Client: The target is the probable cyclase otaY from Aspergillus carbonarius: MTTPTPTTLKHHATTILTTLVNDRQTAAIEHLLHPTITLKHNDLPAMSKSELIAFWPEVLAQSPHFRVQIRDVIAEGNKVWVYSRVEGRLGEGVMDDFHMMVFDEEGLVVRSTGVQRVVEGEM

The starting antibody Fv is: VH: QVQLVQSGAEVKKPGASVKVSCKASGYTFTNYLIHWVRQAPGQGLEWMGYIYPRDGSAKYNEKFRGKATMTSDTSASTAYMELSSLRSDDTAVYYCARDRGIPWYLIYWGQGTTVTVSS VL: DIVMTQSPSTLSASVGDRVTITCKASQDIPRFLAWYQQKPGKAPKLLISDASTLQSGVPSRFSGSGSGTEFTLTISSLQPDDFATYFCQQFLKFPLTFGQGTKLEIK

Modelled complex:
Amino acid sequence: MTTPTPTTLKHHATTILTTLVNDRQTAAIEHLLHPTITLKHNDLPAMSKSELIAFWPEVLAQSPHFRVQIRDVIAEGNKVWVYSRVEGRLGEGVMDDFHMMVFDEEGLVVRSTGVQRVVEGEM
Amino acid sequence: QVQLVQSGAEVKKPGASVKVSCKASGYTFTNYLIHWVRQAPGQGLEWMGYIYPRDGSAKYNEKFRGKATMTSDTSASTAYMELSSLRSDDTAVYYCARDRGIPWYLIYWGQGTTVTVSS
Amino acid sequence: DIVMTQSPSTLSASVGDRVTITCKASQDIPRFLAWYQQKPGKAPKLLISDASTLQSGVPSRFSGSGSGTEFTLTISSLQPDDFATYFCQQFLKFPLTFGQGTKLEIK
């Protein structure tokens, strides 16, 4: 079994984010998520894969201008850190967003931990 | 601390309109939705809609389309709900509430504004 | 619209009792459910988010459970301050919808 390269893992991580947000296609990245993935954001309880799939279409429907701009990505071992700028999500200002994704040996995300911080002054 | 302070009780005649205010403090007003929730006497809670102060857009529960108009004044950190063509069955307590952000459950509530419609 | 149905509509109980209030959703809402407490003349107060997450300052005798379409709010040992009306609310999709309420009365 070939262990995914850091470049492959970076690509998976950024593809998940840009596909979910910019391309607005939840189904297109489901195959990159391990069935038992946990998705932790800020102080919220961890979400499951099925919870993400159920909720994300409503986020998109309510957020027509929602987009992410990837700012930087680094990988070490089976972990990838993504820094991005997020805007247009309903009920939220412009944000700096940091995700750390942990991958299994097949290149699936098994854990994602995200934190977001509002950038002041955005109307 | 986050606070939502609503305007006082109103007594109106059928056919009139009323505008309820909800002044927000303790947070950045344009970063969160303000929801409106109705409670008729002795009844449950009904979500009426929200105003998003950042862009002025509103979303209405279909039940209240044409009855309620939701607006905001960002310079005053105040949300408004106007009810038009009042009828006796519009008699209720009207609450404003701020959500958590995503997901949209309601954390902070105003004290409520009683609107009484009587002849 | 997602219809939220609570049962019972009214519950009579004594101080010290364990009480359970049930909420059903008309479709799958994983854990996107909140519970509120409302006392007469007061605004609702958030007790529980995400089906089971107890809010800060809410007594530990309150707990929530369930996922999908069936949810429960449990008060393990009823106190005088707990006599109130309780509402569930789904927050998966707009329009946000509440259950009809459960009035908890002293027996």

Consultant: All structures and binding effects here are computed estimates that only experiments could confirm.

Client: Numbering each chain sequentially, what does VH I102Y do? The isoleucine, in CDR-H3, rests against target F55, V59 and R89.

Consultant: Predicted binding is about the same, so the start remains the running best. Tyrosine keeps those contacts and adds target L44, but VH R100 loses its salt bridge to target D43, perhaps offsetting the extra packing.

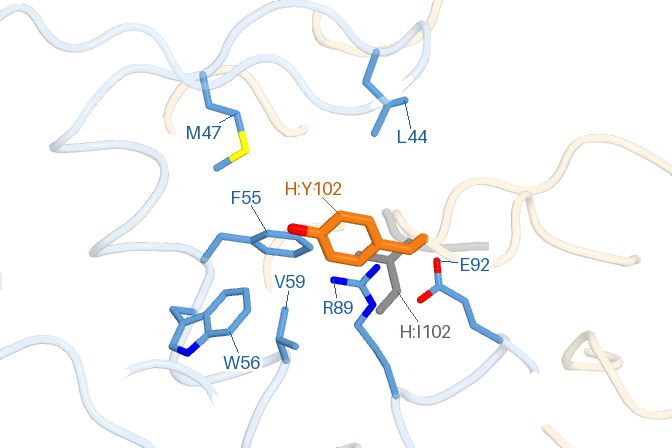
VH I102Y near target L44, F55, V59 and R89, with the old side chain gray, the new one orange and target residues blue. Here and below, any dashes link polar atoms that lie close in one sampled model; some don't hold up in repeat predictions, and the text doesn't count them.

Client: What about VH G101D/W104F? The glycine grazes target G91, and the tryptophan lies against target F55, E58, Q62 and L90.

Consultant: That is a large predicted loss, and the pair is dropped. No reliable binding arrangement emerges, so contacts cannot explain it or single out either edit.

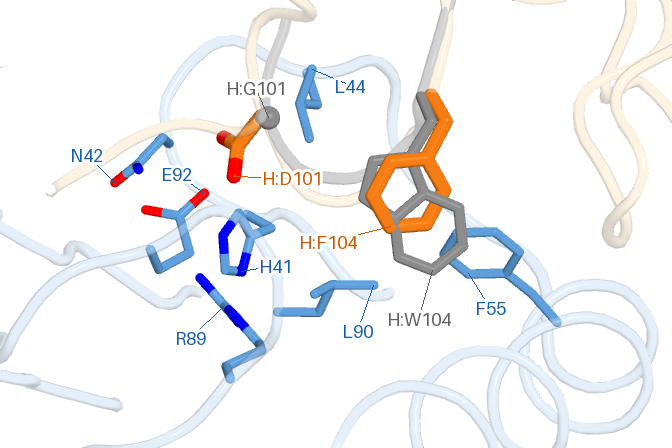
VH G101D/W104F with target F55, R89 and L90.

Client: And VH I102Y with VL P30F? The isoleucine meets target F55, V59 and R89, and the CDR-L1 proline touches target E51 and A54.

Consultant: This candidate is predicted to bind more tightly and becomes the running best. Both positions keep their partners, while tyrosine adds target H41 and phenylalanine adds target S50. Since the tyrosine alone changes little, broader coverage of the target helix by phenylalanine probably helps, by itself or in combination.

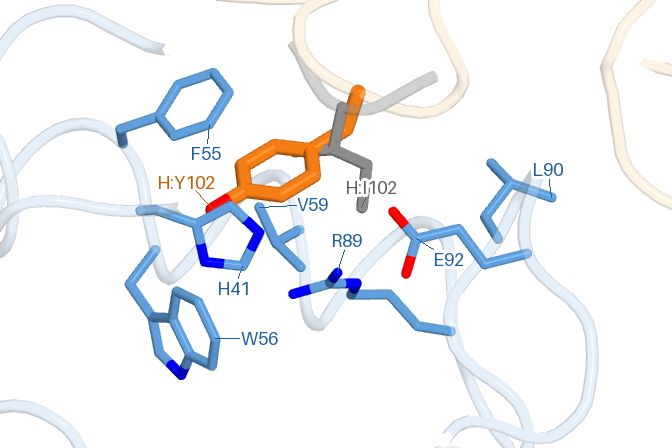
VH I102Y among target H41, F55, V59 and R89.

Client: VH L33, in CDR-H1, leans on target L90. How does L33D fare?

Consultant: Predicted binding hardly moves, and the leucine stays. Aspartate only brushes target L90 and G91, suggesting that this particular hydrophobic contact contributes little.

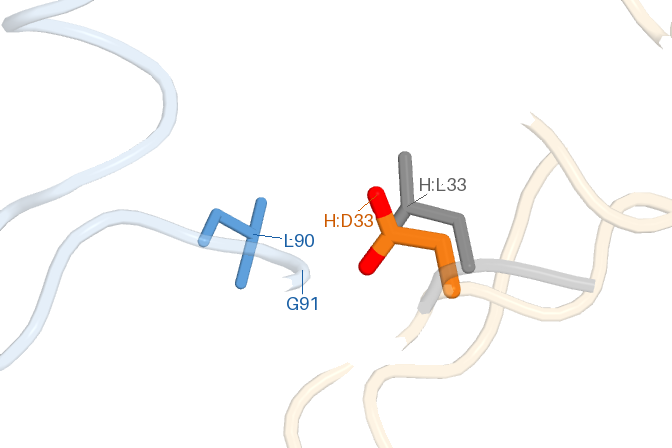
VH L33D beside target L90 and G91.

Client: Take VH L33D/G101D, where the leucine contacts target L90 and the glycine skims target L90 and G91.

Consultant: The prediction is a probable loss, so the running best stands. VH D101 forms a salt bridge with target R89 but sits near the negative target E92. VH D33 has no stable partner, and VH Y102 loses target H41 and R89. Repulsion and lost packing may outweigh the bridge.

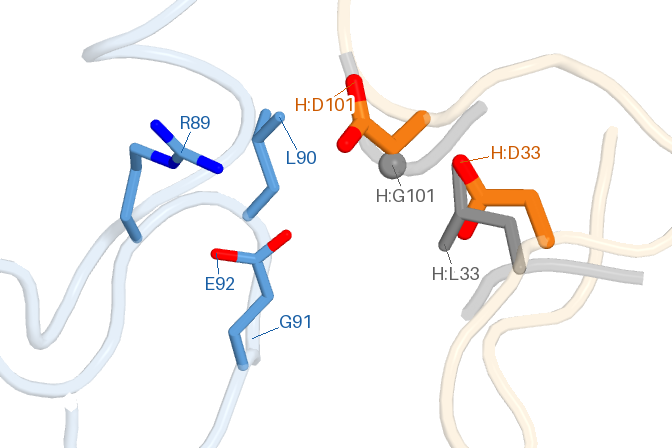
VH L33D/G101D with target R89, L90, G91 and E92.

Client: What of VH G101D/P103Y? The glycine skims target L90 and G91, and the proline sits against target L44.

Consultant: It gives a predicted gain, and both edits join the running best. VH Y103 spans target L44, M47 and F55, although VH Y102 lets go of that phenylalanine. The aspartate only grazes target R89, G91 and E92. A larger ring covering the hydrophobic patch is a plausible cause, but neither edit appears alone.

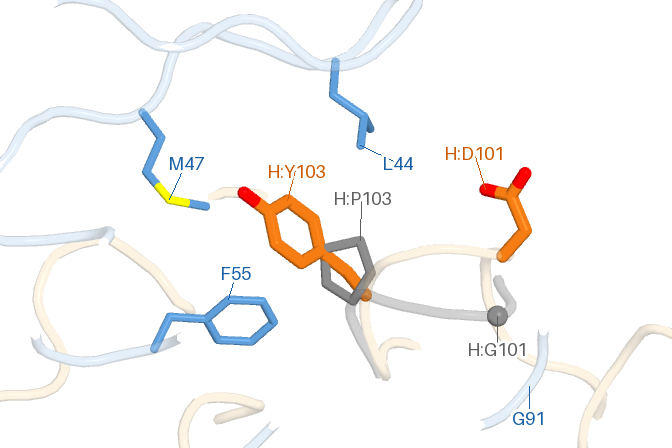
VH G101D/P103Y with target L44, M47, F55 and G91.

Client: How about VH D101I with VL K93R? The aspartate lightly touches target R89, G91 and E92, and the CDR-L3 lysine lies against target E58.

Consultant: The candidate is predicted to bind more weakly and is set aside. Isoleucine presses against target E92, while arginine keeps target E58 and hydrogen-bonds to the backbone of target A54. A greasy side chain may suit that charged loop poorly, but the contacts give no clear explanation.

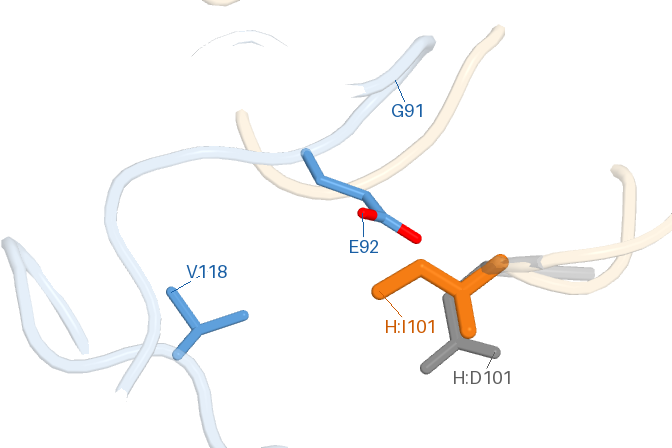
VH D101I near target G91, E92 and V118.

Client: VH R100 forms a salt bridge with target D43 and touches target L44. What happens with R100K?

Consultant: There is no appreciable predicted change, and arginine is retained. The shorter lysine loses the bridge and scarcely reaches target L44. Either the bridge matters little or new contacts compensate, such as a backbone hydrogen bond between VH N31 and target E92.

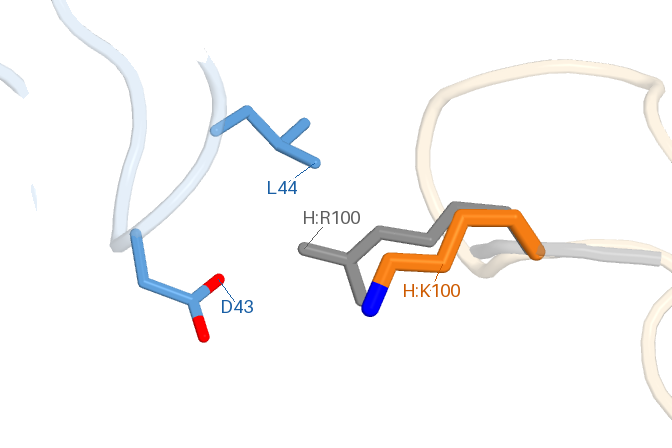
VH R100K beside target D43 and L44.

Client: And VH W104F by itself? The tryptophan now contacts target F55, E58 and V59.

Consultant: A slight predicted gain makes this the running best. Phenylalanine keeps target F55 and V59 and trades target E58 for Q62 and L90, while VL F91 also reaches target F55. The smaller ring may fit better between helix and loop. VH G101D and W104F are now both present, so their earlier predicted loss apparently depends on the surrounding residues.

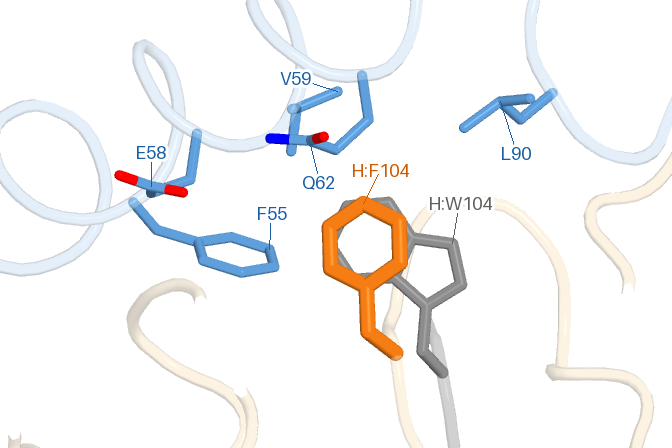
VH W104F among target F55, E58, V59, Q62 and L90.

Client: Consider VH N31H/Y102L. The asparagine contacts target G91 and E92, with a backbone-to-backbone hydrogen bond to the former. The tyrosine hydrogen-bonds to target H41 and touches target V59 and R89.

Consultant: Predicted binding stays level, and neither edit is kept. Histidine adds hydrogen bonds to the target backbone at G91 and G93. Leucine preserves the packing but loses target H41, and VH D101 gains a salt bridge to target R89. These changes may cancel.

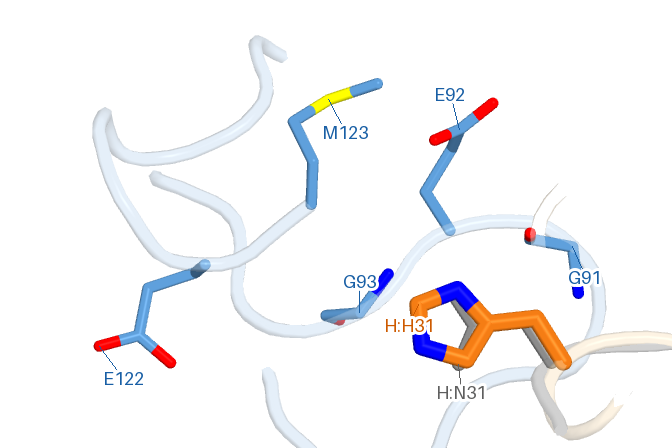
VH N31H near target G91, E92 and G93.

Client: What does VL R31S/K93N do? The arginine forms a salt bridge with target E51 and a hydrogen bond to the backbone of target A46. The lysine now just grazes target E58.

Consultant: This candidate is predicted to bind far more weakly and is discarded. The antibody sits differently, with serine lacking a lasting contact and asparagine meeting target T2 and T3. Losing the arginine's anchor is a likely cause, though the edits are not separated.

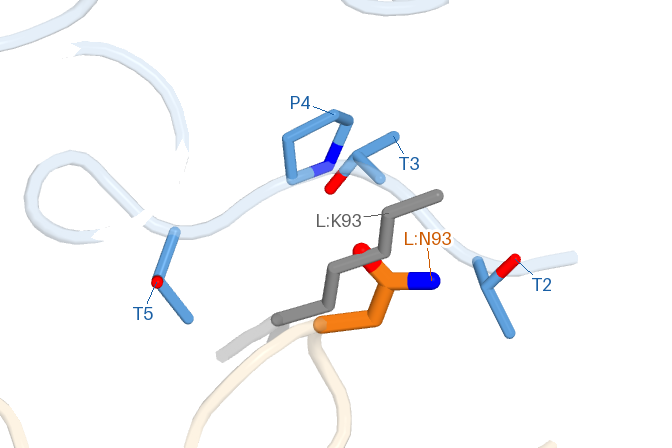
VL K93N near target T2 and T3, with the old binder overlaid on the new pose.

Client: And VH L33K/R54E? The leucine rests on target L90, and the CDR-H2 arginine on target H65.

Consultant: The predicted loss is large, leaving the running best unchanged. Lysine hydrogen-bonds to the backbone of target L90, and glutamate only brushes target G91 and G93. VH N31 loses its backbone bond to target G91, and VH Y32 its packing there. A disturbed hold on this loop may be responsible.

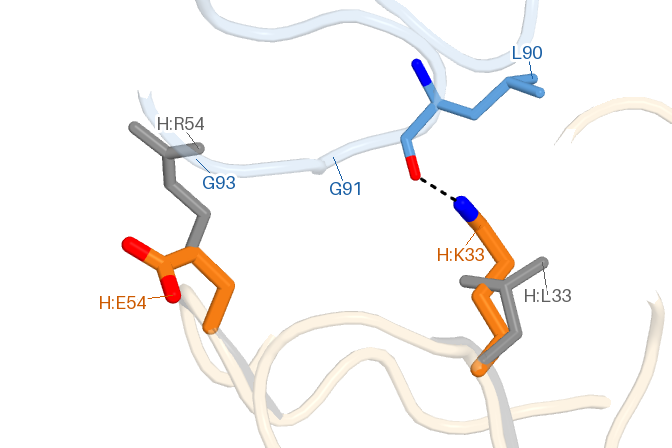
VH L33K/R54E near target L90, G91 and G93, with the old binder overlaid on the new pose.

Client: How does VH D101Y/F104Y fare? The aspartate skims target R89, L90 and G91, and the phenylalanine nestles against target F55, V59, Q62 and L90.

Consultant: Much weaker binding is predicted, so neither edit carries forward. VH Y101 hydrogen-bonds to target H41 and N42, but VH Y104 makes only glancing contact with target F55 and L90, and VH N31 again loses its bond to target G91. Added bulk, or a hydroxyl in a largely hydrophobic site, may displace CDR-H3.

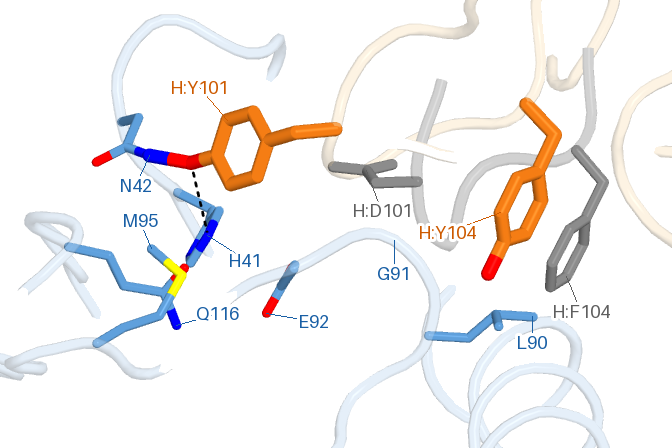
VH D101Y/F104Y with target H41, N42, L90 and E92.

Client: VL L92, in CDR-L3, lies against target A54 and F55. What about L92H?

Consultant: It brings a large predicted loss, and leucine stays. The complex is too uncertain for contacts to be read, but polar histidine plausibly suits this hydrophobic helix face poorly.

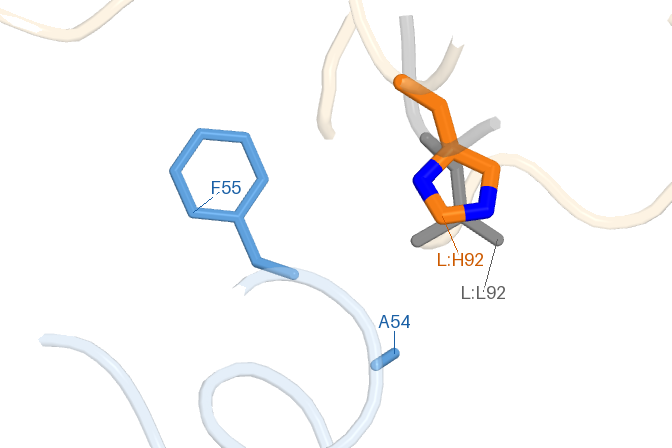
VL L92H with target A54 and F55.

Client: Which design is best overall?

Consultant: The one carrying VH G101D/I102Y/P103Y/W104F and VL P30F, which is predicted to bind far more tightly than the start: VH: QVQLVQSGAEVKKPGASVKVSCKASGYTFTNYLIHWVRQAPGQGLEWMGYIYPRDGSAKYNEKFRGKATMTSDTSASTAYMELSSLRSDDTAVYYCARDRDYYFYLIYWGQGTTVTVSS VL: DIVMTQSPSTLSASVGDRVTITCKASQDIFRFLAWYQQKPGKAPKLLISDASTLQSGVPSRFSGSGSGTEFTLTISSLQPDDFATYFCQQFLKFPLTFGQGTKLEIK

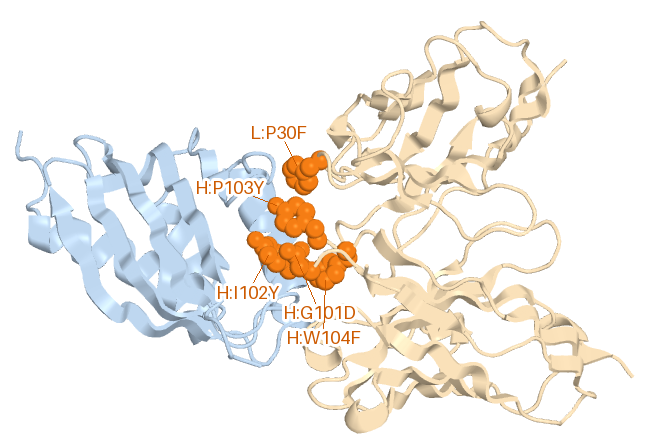
The final complex, with the target pale blue, the binder pale orange and the changed side chains as orange spheres.

Client: What does this target want from a binder?

Consultant: The predictions favor hydrophobic and aromatic coverage of the target helix around A54, F55 and V59, extending to target L44 and L90. That means phenylalanine at VL 30, leucine at VL 92, tyrosine at VH 103 and, narrowly over tryptophan, phenylalanine at VH 104. VH 102 appears to accept several bulky side chains.

Around that core, they favor arginine at VL 31 paired with target E51, and a backbone hydrogen bond from VH 31 to target G91. Aspartate at VH 101 works in some contexts, while VH 33 tolerates aspartate and VH 100 lysine.

They argue against histidine at VL 92. With less certainty, because the edits come in pairs, they also disfavor removing VL R31, placing bulky residues at VH 101, adding a hydroxyl at VH 104, and combining a positive charge at VH 33 with a negative one at VH 54.